# A nanobody against an HxlR-type helix-turn-helix protein

A valine sits at the end of a helix, just before the chain turns through a glycine and a proline, and offers its hydrophobic side chain to the binder. It belongs to the target, an HTH hxlR-type domain-containing protein from Actinomycetes. The binder is a nanobody of 121 residues. All structures and effects here are computed rather than measured, with each effect drawn from a comparison of predicted interfaces.

Target sequence: MTQREPDAGAILPYCPYFDAATRMLGRRWAATVLRVLVVGPARFSDIAAAIPGMTDKLLSQRLKDLEVEGMVERRVDPGPPVRVDYRLTEKGAALSKVLLALNRWALRWVEPVAH

Starting nanobody: DVQLVESGGGLVQAGGSLRLSCAASGFTLSIYLMYWGRQAPGKGREWVSGLSLVLGLTAYASSVKGRFTISRDNAKNTLYLQMNNLKPEDTALYYCARADDFGSWDYPAYWGQGTQVTVSS

Predicted starting complex, target first:
Amino acid sequence: MTQREPDAGAILPYCPYFDAATRMLGRRWAATVLRVLVVGPARFSDIAAAIPGMTDKLLSQRLKDLEVEGMVERRVDPGPPVRVDYRLTEKGAALSKVLLALNRWALRWVEPVAH
Amino acid sequence: DVQLVESGGGLVQAGGSLRLSCAASGFTLSIYLMYWGRQAPGKGREWVSGLSLVLGLTAYASSVKGRFTISRDNAKNTLYLQMNNLKPEDTALYYCARADDFGSWDYPAYWGQGTQVTVSS
Repeated sequence: MTQREPDAGAILPYCPYFDAATRMLGRRWAATVLRVLVVGPARFSDIAAAIPGMTDKLLSQRLKDLEVEGMVERRVDPGPPVRVDYRLTEKGAALSKVLLALNRWALRWVEPVAH
Repeated sequence: DVQLVESGGGLVQAGGSLRLSCAASGFTLSIYLMYWGRQAPGKGREWVSGLSLVLGLTAYASSVKGRFTISRDNAKNTLYLQMNNLKPEDTALYYCARADDFGSWDYPAYWGQGTQVTVSS
């Protein structure tokens, strides 16, 4: 058995892609909105109702942010009546596996804050 | 091999009830995102309901909310859709679907063949 391996003890370089991803997901309610949309498309009011304490102003802002990031798209179905829903783009849908893994890990290891 | 087999469709009068089943084989149903969808003649596919045990979430299309209930039986590896107070506009071929790497209704990995539901007025 060799006693020396390639030096894995060095601090790994900062990864701007990972940092950007975690900053996006760390915005208040951003990941939670994405979790709602993983189970299906939803109207604005359905998303708001699924998240306790969500305000319309904050939800509107988060949805705009997620659209700018290319994670969510707003779909307008014209006709009487006009129907509007939100759904994951291909980029957003690709994150669902990560959200499932995070949720599974959190259920096992994380104590939620009581408040 | 992944298979999804729907059953429980049929002809029912308006106001009636049906329970659809989706028997899953080749995978453990409880760890995947699962959906029900439907397609009426001459129309596109419509999402009806979604369920994830891992996320602890269920959701329904506004057209069926309060009337339809998605559920599962993990021991039987079977997904269900309980449909109450059926309306003629609910007439469609009903499909179950499983997500894979893409957890969105728009990108499901596997579909069943479907079971026909016909609601007479």

Numbering runs sequentially along each chain, without an antibody scheme, and the valine is target V39. At the start, binder Y35 and L57 rest against it, while CDR3 reaches across to the helix bearing target E90, A93 and K97. Each variant is built on, and compared with, the best design so far, called the template.

## CDR2 beside target V39

The first variant swaps G to V at position 50, where the CDR2 glycine only grazes target V39. The swap seems to hurt predicted binding, and the template stays. No reliable pose emerges, so there are no new contacts to read. A branched side chain may simply not fit here.

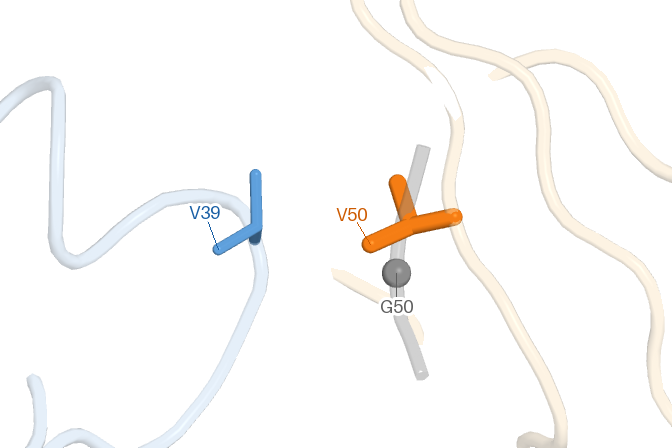
G to V at position 50 near target V39, with the old side chain in gray, the new one in orange and target residues in blue. The close-ups each come from a single predicted structure, whose polar contacts are dashed; a bond that most other predictions lack is treated as absent in the text.

Next is S to G at position 52, a CDR2 serine in marginal contact with target V39 and L100. With this swap, the binder is expected to bind less tightly. The complex cannot be placed with confidence. Since the serine contributes little direct contact, one guess is that glycine leaves the loop too flexible.

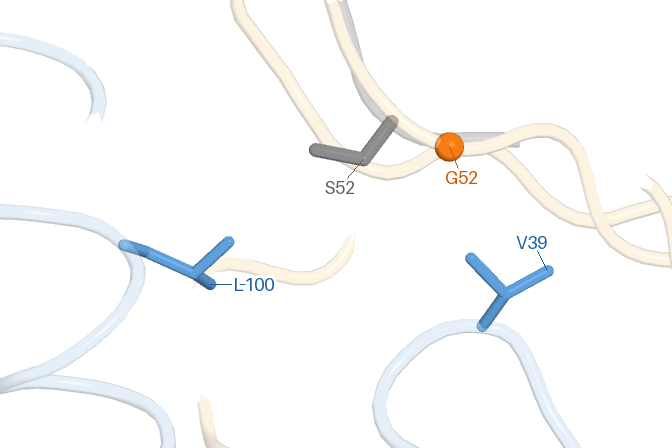
S to G at position 52, with target V39 and L100.

## CDR3 and the edges of the site

In CDR3, P to Y at position 108 replaces a proline that has no consistent contact with the target. If this swap is engineered in, the target is predicted to find the binder a tighter partner, and Y108 enters the template. The tyrosine lies against target E90 and hydrogen bonds to it. Binder S104 loses its packing on target L88, and binder D106 its salt bridge to target R75. The reach of the ring and its hydroxyl apparently outweighs both losses.

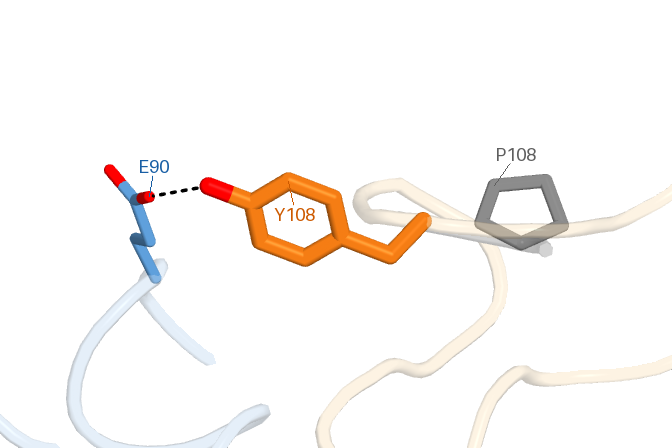
P to Y at position 108 beside target E90, with the old binder laid onto the new pose.

A double variant combines V to I at position 54 with G to V at position 103. Binder V54 rests on target L100 and R104 and makes a backbone hydrogen bond to N103, while the backbone of binder G103 bonds to target S96. Were the binder to take on both swaps, the predicted result would be a large loss of binding. No dependable pose is found. Crowding where the glycine approaches the helix is plausible, but neither swap is tested alone.

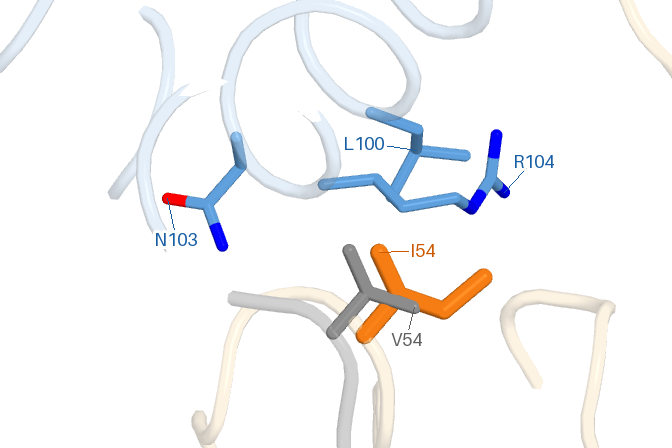
V to I at position 54, with target L100, N103 and R104.

The swap of D to Y at position 106 changes a CDR3 aspartate that forms a salt bridge with target R87. Evaluated for its computed effect on binding, it is judged unfavorable. The tyrosine lies against R87, and binder Y107 loses contact with target A93. Aromatic packing seems a poor substitute for a negative charge beside this arginine.

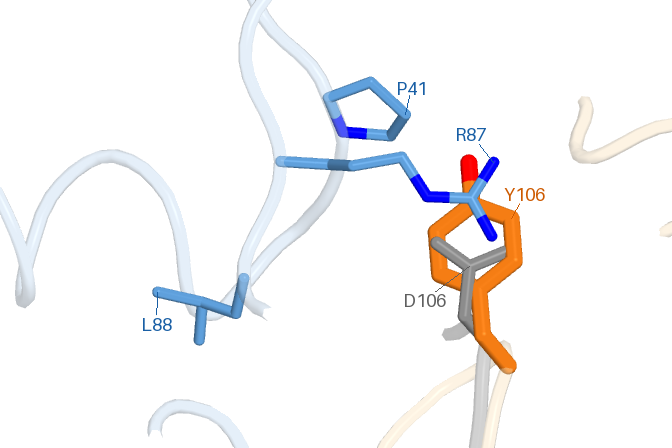
D to Y at position 106, with target P41, R87 and L88.

## CDR1 around target L100

In CDR1, I to D at position 31 replaces an isoleucine that only brushes target L100 and R104. The likely effect is that modelled binding gets stronger, and D31 is carried forward. The aspartate makes a salt bridge and a backbone hydrogen bond with target R104. The gain probably comes from trading an underused hydrophobic group for a charge that complements the arginine.

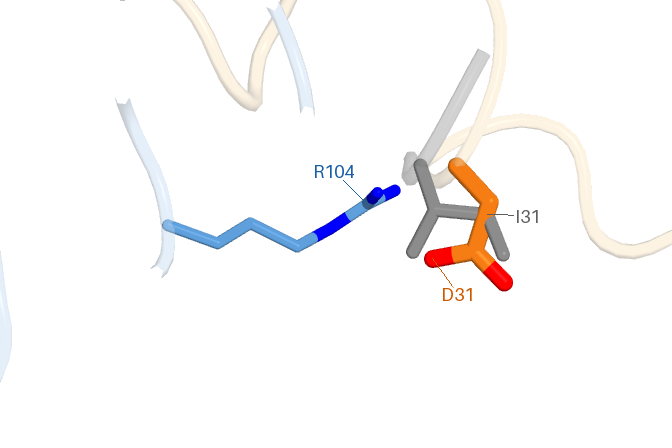
I to D at position 31, with target R104.

Nearby, L to V at position 33 shortens a side chain that sits against target V38 and L100. This seems to help predicted binding, so V33 joins the template. The valine keeps both partners and adds target V39. Binder L55 now touches target V38 again, binder S62 hydrogen bonds to target R43, and binder K65 no longer sits close to that arginine's like charge. A shorter side chain may let the surfaces settle together more comfortably.

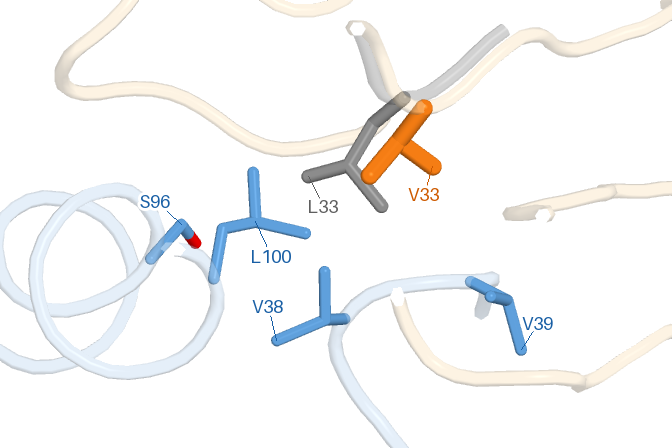
L to V at position 33, with target V38, V39, S96 and L100.

## CDR2 and CDR3 along the helices

The swap of L to I at position 51 moves a branch point in a CDR2 residue that hardly reaches target V39. With it, the binder is expected to bind less tightly. The isoleucine is just as marginal a contact, but binder L57 leaves target R35, and target R43 loses its bond to binder S62 and again has binder K65 nearby. The effect looks indirect, perhaps through the set of the loop.

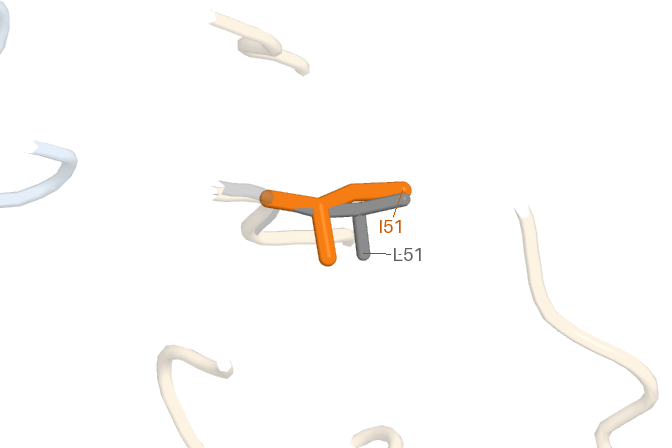
L to I at position 51, with no target residue close enough to be drawn.

In CDR3, D to I at position 101 alters a residue that holds target K97 through packing, a salt bridge and a hydrogen bond between backbones. With this swap built in, the target is predicted to find the binder a looser partner. Isoleucine preserves the packing and the backbone bond but cannot pair with the lysine's charge, which is the likeliest cost. The bond from binder S62 to target R43 also goes.

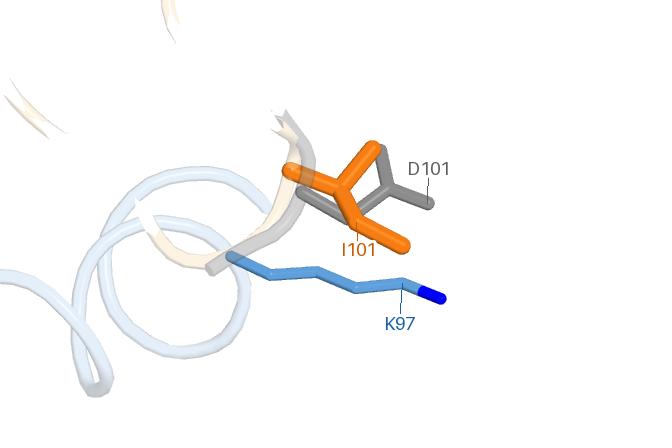
D to I at position 101, with target K97.

Another variant pairs L to I at position 51 with S to I at position 104. The leucine skims target V39, and the CDR3 serine skims target L88 and A93. Were the binder to adopt the pair, a large loss of binding would be expected. Binder I51 remains peripheral, while I104 fits against target L88 and A93. However, the backbone hydrogen bonds from binder D101, F102 and G103 to target K97, A94 and S96, respectively, disappear. Because the swap at 51 costs less alone, the bulk at 104 probably adds to the damage by levering CDR3 off the helix.

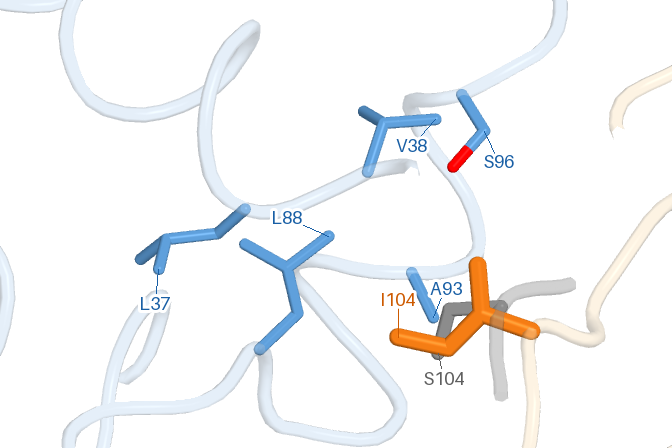
S to I at position 104, with target L37, V38, L88, A93 and S96.

Back in CDR2, S to W at position 52 puts a large ring where serine lightly touches target V39 and L100. The computed verdict on binding is strongly unfavorable. The tryptophan spreads over target R35, V38, V39, L99 and L100. Meanwhile binder V33 loses target V39 and L100, and binder V54 loses its bond to target N103. The ring seems to win its contacts by displacing its neighbors. As glycine also fares worse, this position appears to suit a small side chain.

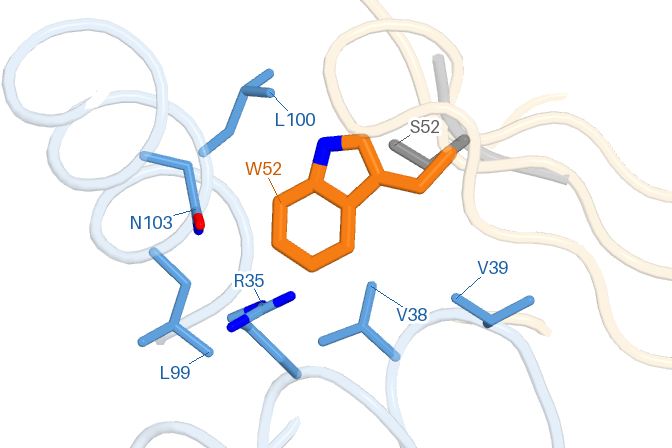
S to W at position 52, with target R35, V38, V39, L99, L100 and N103.

The swap of Y to I at position 107 replaces a CDR3 ring lying across target T89, E90 and A93. The likely effect is weaker predicted binding. Isoleucine reaches only E90. Binder D101 and F102 lose their backbone bonds to the helix, and binder L57 slips from target R35. The broad ring may both cover this patch and steady the loop.

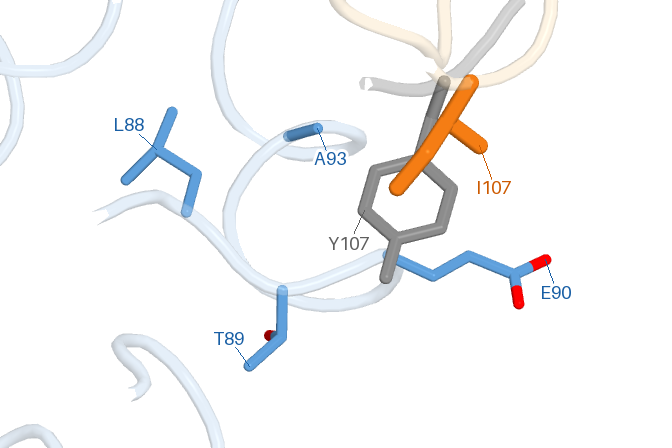
Y to I at position 107, with target L88, T89, E90 and A93.

The next variant carries V to F at position 54, where the valine contacts target L100 and R104 and its backbone bonds to target N103. The swap seems to hurt predicted binding severely. Phenylalanine retains N103 and R104 but loses L100. Binder L57 and S62 also part from target R35 and R43, respectively. The ring is probably too large for the valine's seat against L100.

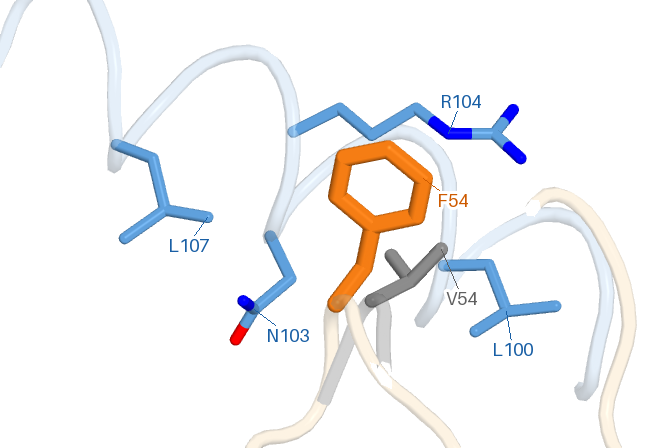
V to F at position 54, with target L100, N103, R104 and L107.

## CDR3 near target L88 and E90

The swap of Y to R at position 108 exchanges the tyrosine that rests on target E90 and hydrogen bonds to it. With arginine, the binder is expected to bind about as tightly, and the template keeps Y108. Despite its opposite charge, the arginine scarcely meets E90. The contacts do not explain the tie, though it suggests that removing proline may account for part of the earlier gain here.

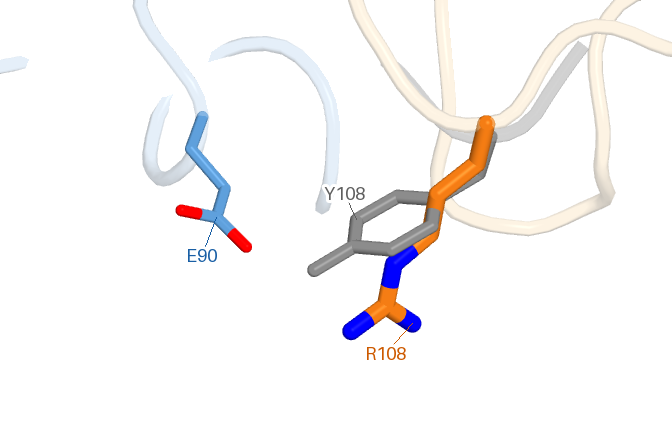
Y to R at position 108, with target E90.

A further variant makes S to R at position 104, lengthening the binder serine that just reaches target L88 and A93. If this swap is introduced, the target is predicted to find the binder a looser partner. The new arginine forms a salt bridge with target E73, bonds to the backbone of L88 and leans on A93. Yet binder D101 and F102 lose their backbone bonds, and binder L57 loses target R35. As with isoleucine, a larger residue here appears to disturb the seating of CDR3.

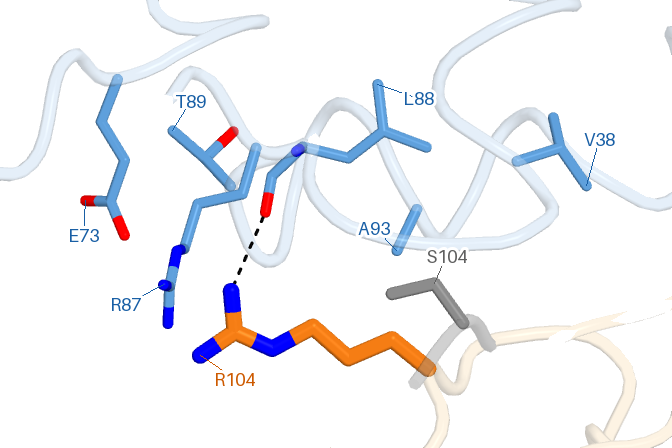
S to R at binder position 104, with target V38, E73, R87, L88, T89 and A93.

## The hydrophobic center and the adjoining helix face

In CDR2, L to I at position 55 reshapes a residue that nestles among target R35, V38, L100 and N103 and makes a backbone bond to R35. Were the binder to take it on, essentially no change in binding is predicted, so L55 stays. Isoleucine trades N103 for V39 and keeps the rest. Other contacts shift both ways: for example, binder V54 gains packing on target N103, binder L57 moves from target R35 to V36, and binder V33 loses target V39. These exchanges seem to cancel.

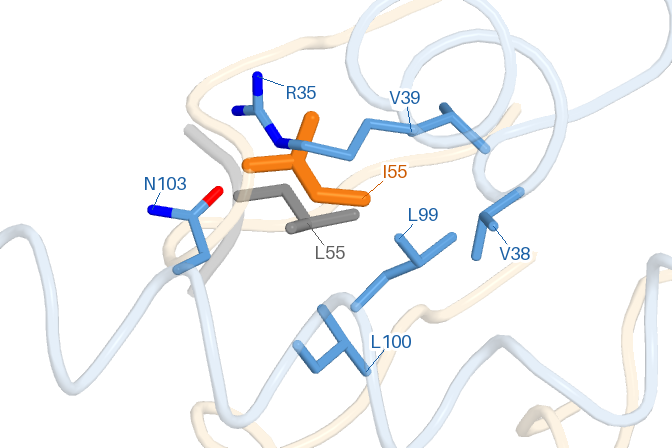
L to I at position 55, with target R35, V38, V39, L99, L100 and N103.

One variant joins L to F at position 51 with F to G at position 102. The leucine grazes target V39, and the CDR3 phenylalanine bonds backbone to backbone with target A94. The pair's computed effect on binding is favorable, and both swaps enter the template. Binder F51 still hardly meets V39, G102 only brushes target A93, A94, S96 and K97, and binder S62 loses its bond to target R43. The contacts do not explain the gain, and neither swap can be credited alone.

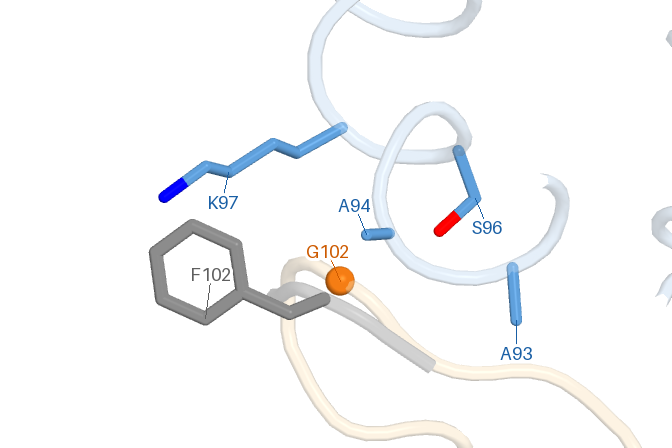
F to G at position 102, with target A93, A94, S96 and K97.

In CDR1, V to I at position 33 adds a carbon to the side chain touching target V38, V39 and L100. Predicted binding gets neither clearly stronger nor weaker, and V33 remains. Isoleucine meets the same residues, suggesting that either beta-branched side chain suits this patch.

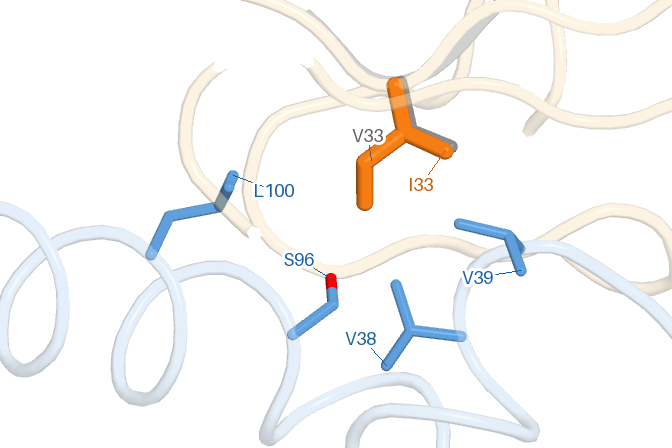
V to I at position 33, with target V38, V39, S96 and L100.

## The whole interface

The best design overall carries D31, V33, F51, G102 and Y108. It is predicted to bind far better than the start, and its interface is modelled with confidence.

Final nanobody: DVQLVESGGGLVQAGGSLRLSCAASGFTLSDYVMYWGRQAPGKGREWVSGFSLVLGLTAYASSVKGRFTISRDNAKNTLYLQMNNLKPEDTALYYCARADDGGSWDYYAYWGQGTQVTVSS

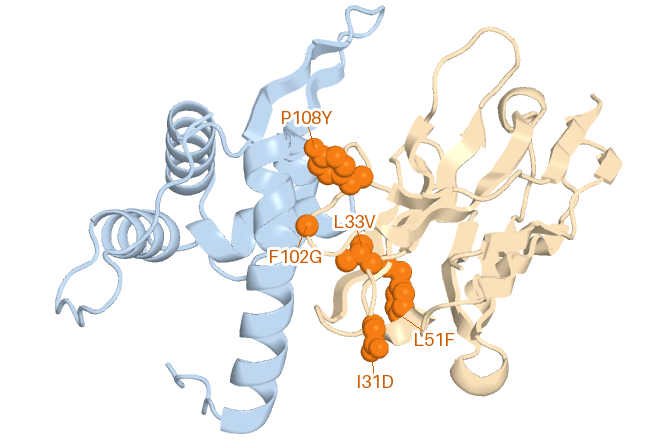
The whole final complex, with the target in pale blue, the binder in pale orange and side chains that differ from the start as orange spheres.

The predictions favor compact aliphatic side chains over target V38, V39 and L100: valine or isoleucine at binder position 33, valine at 54, and leucine or isoleucine at 55. Binder Y35, W47 and L57, which are never varied, complete the cover around target V39.

At the rim, they favor aspartates at binder positions 31, 101 and 106, facing target R104, K97 and R87, although of these only D106 retains a salt bridge in the final model. Near target E90, they favor tyrosine at binder position 107 and accept tyrosine or arginine at 108. Binder F51 and G102 are supported only as a pair.

The predictions also favor keeping binder G50, S52 and S104, and probably G103, whose backbone bonds to the target helix. They argue against isoleucine at 51, an aromatic ring at 52 or 54, and bulk at 104. On this target, a larger side chain can add contacts of its own and still lower predicted binding, apparently by unseating the packing and backbone hydrogen bonds around it.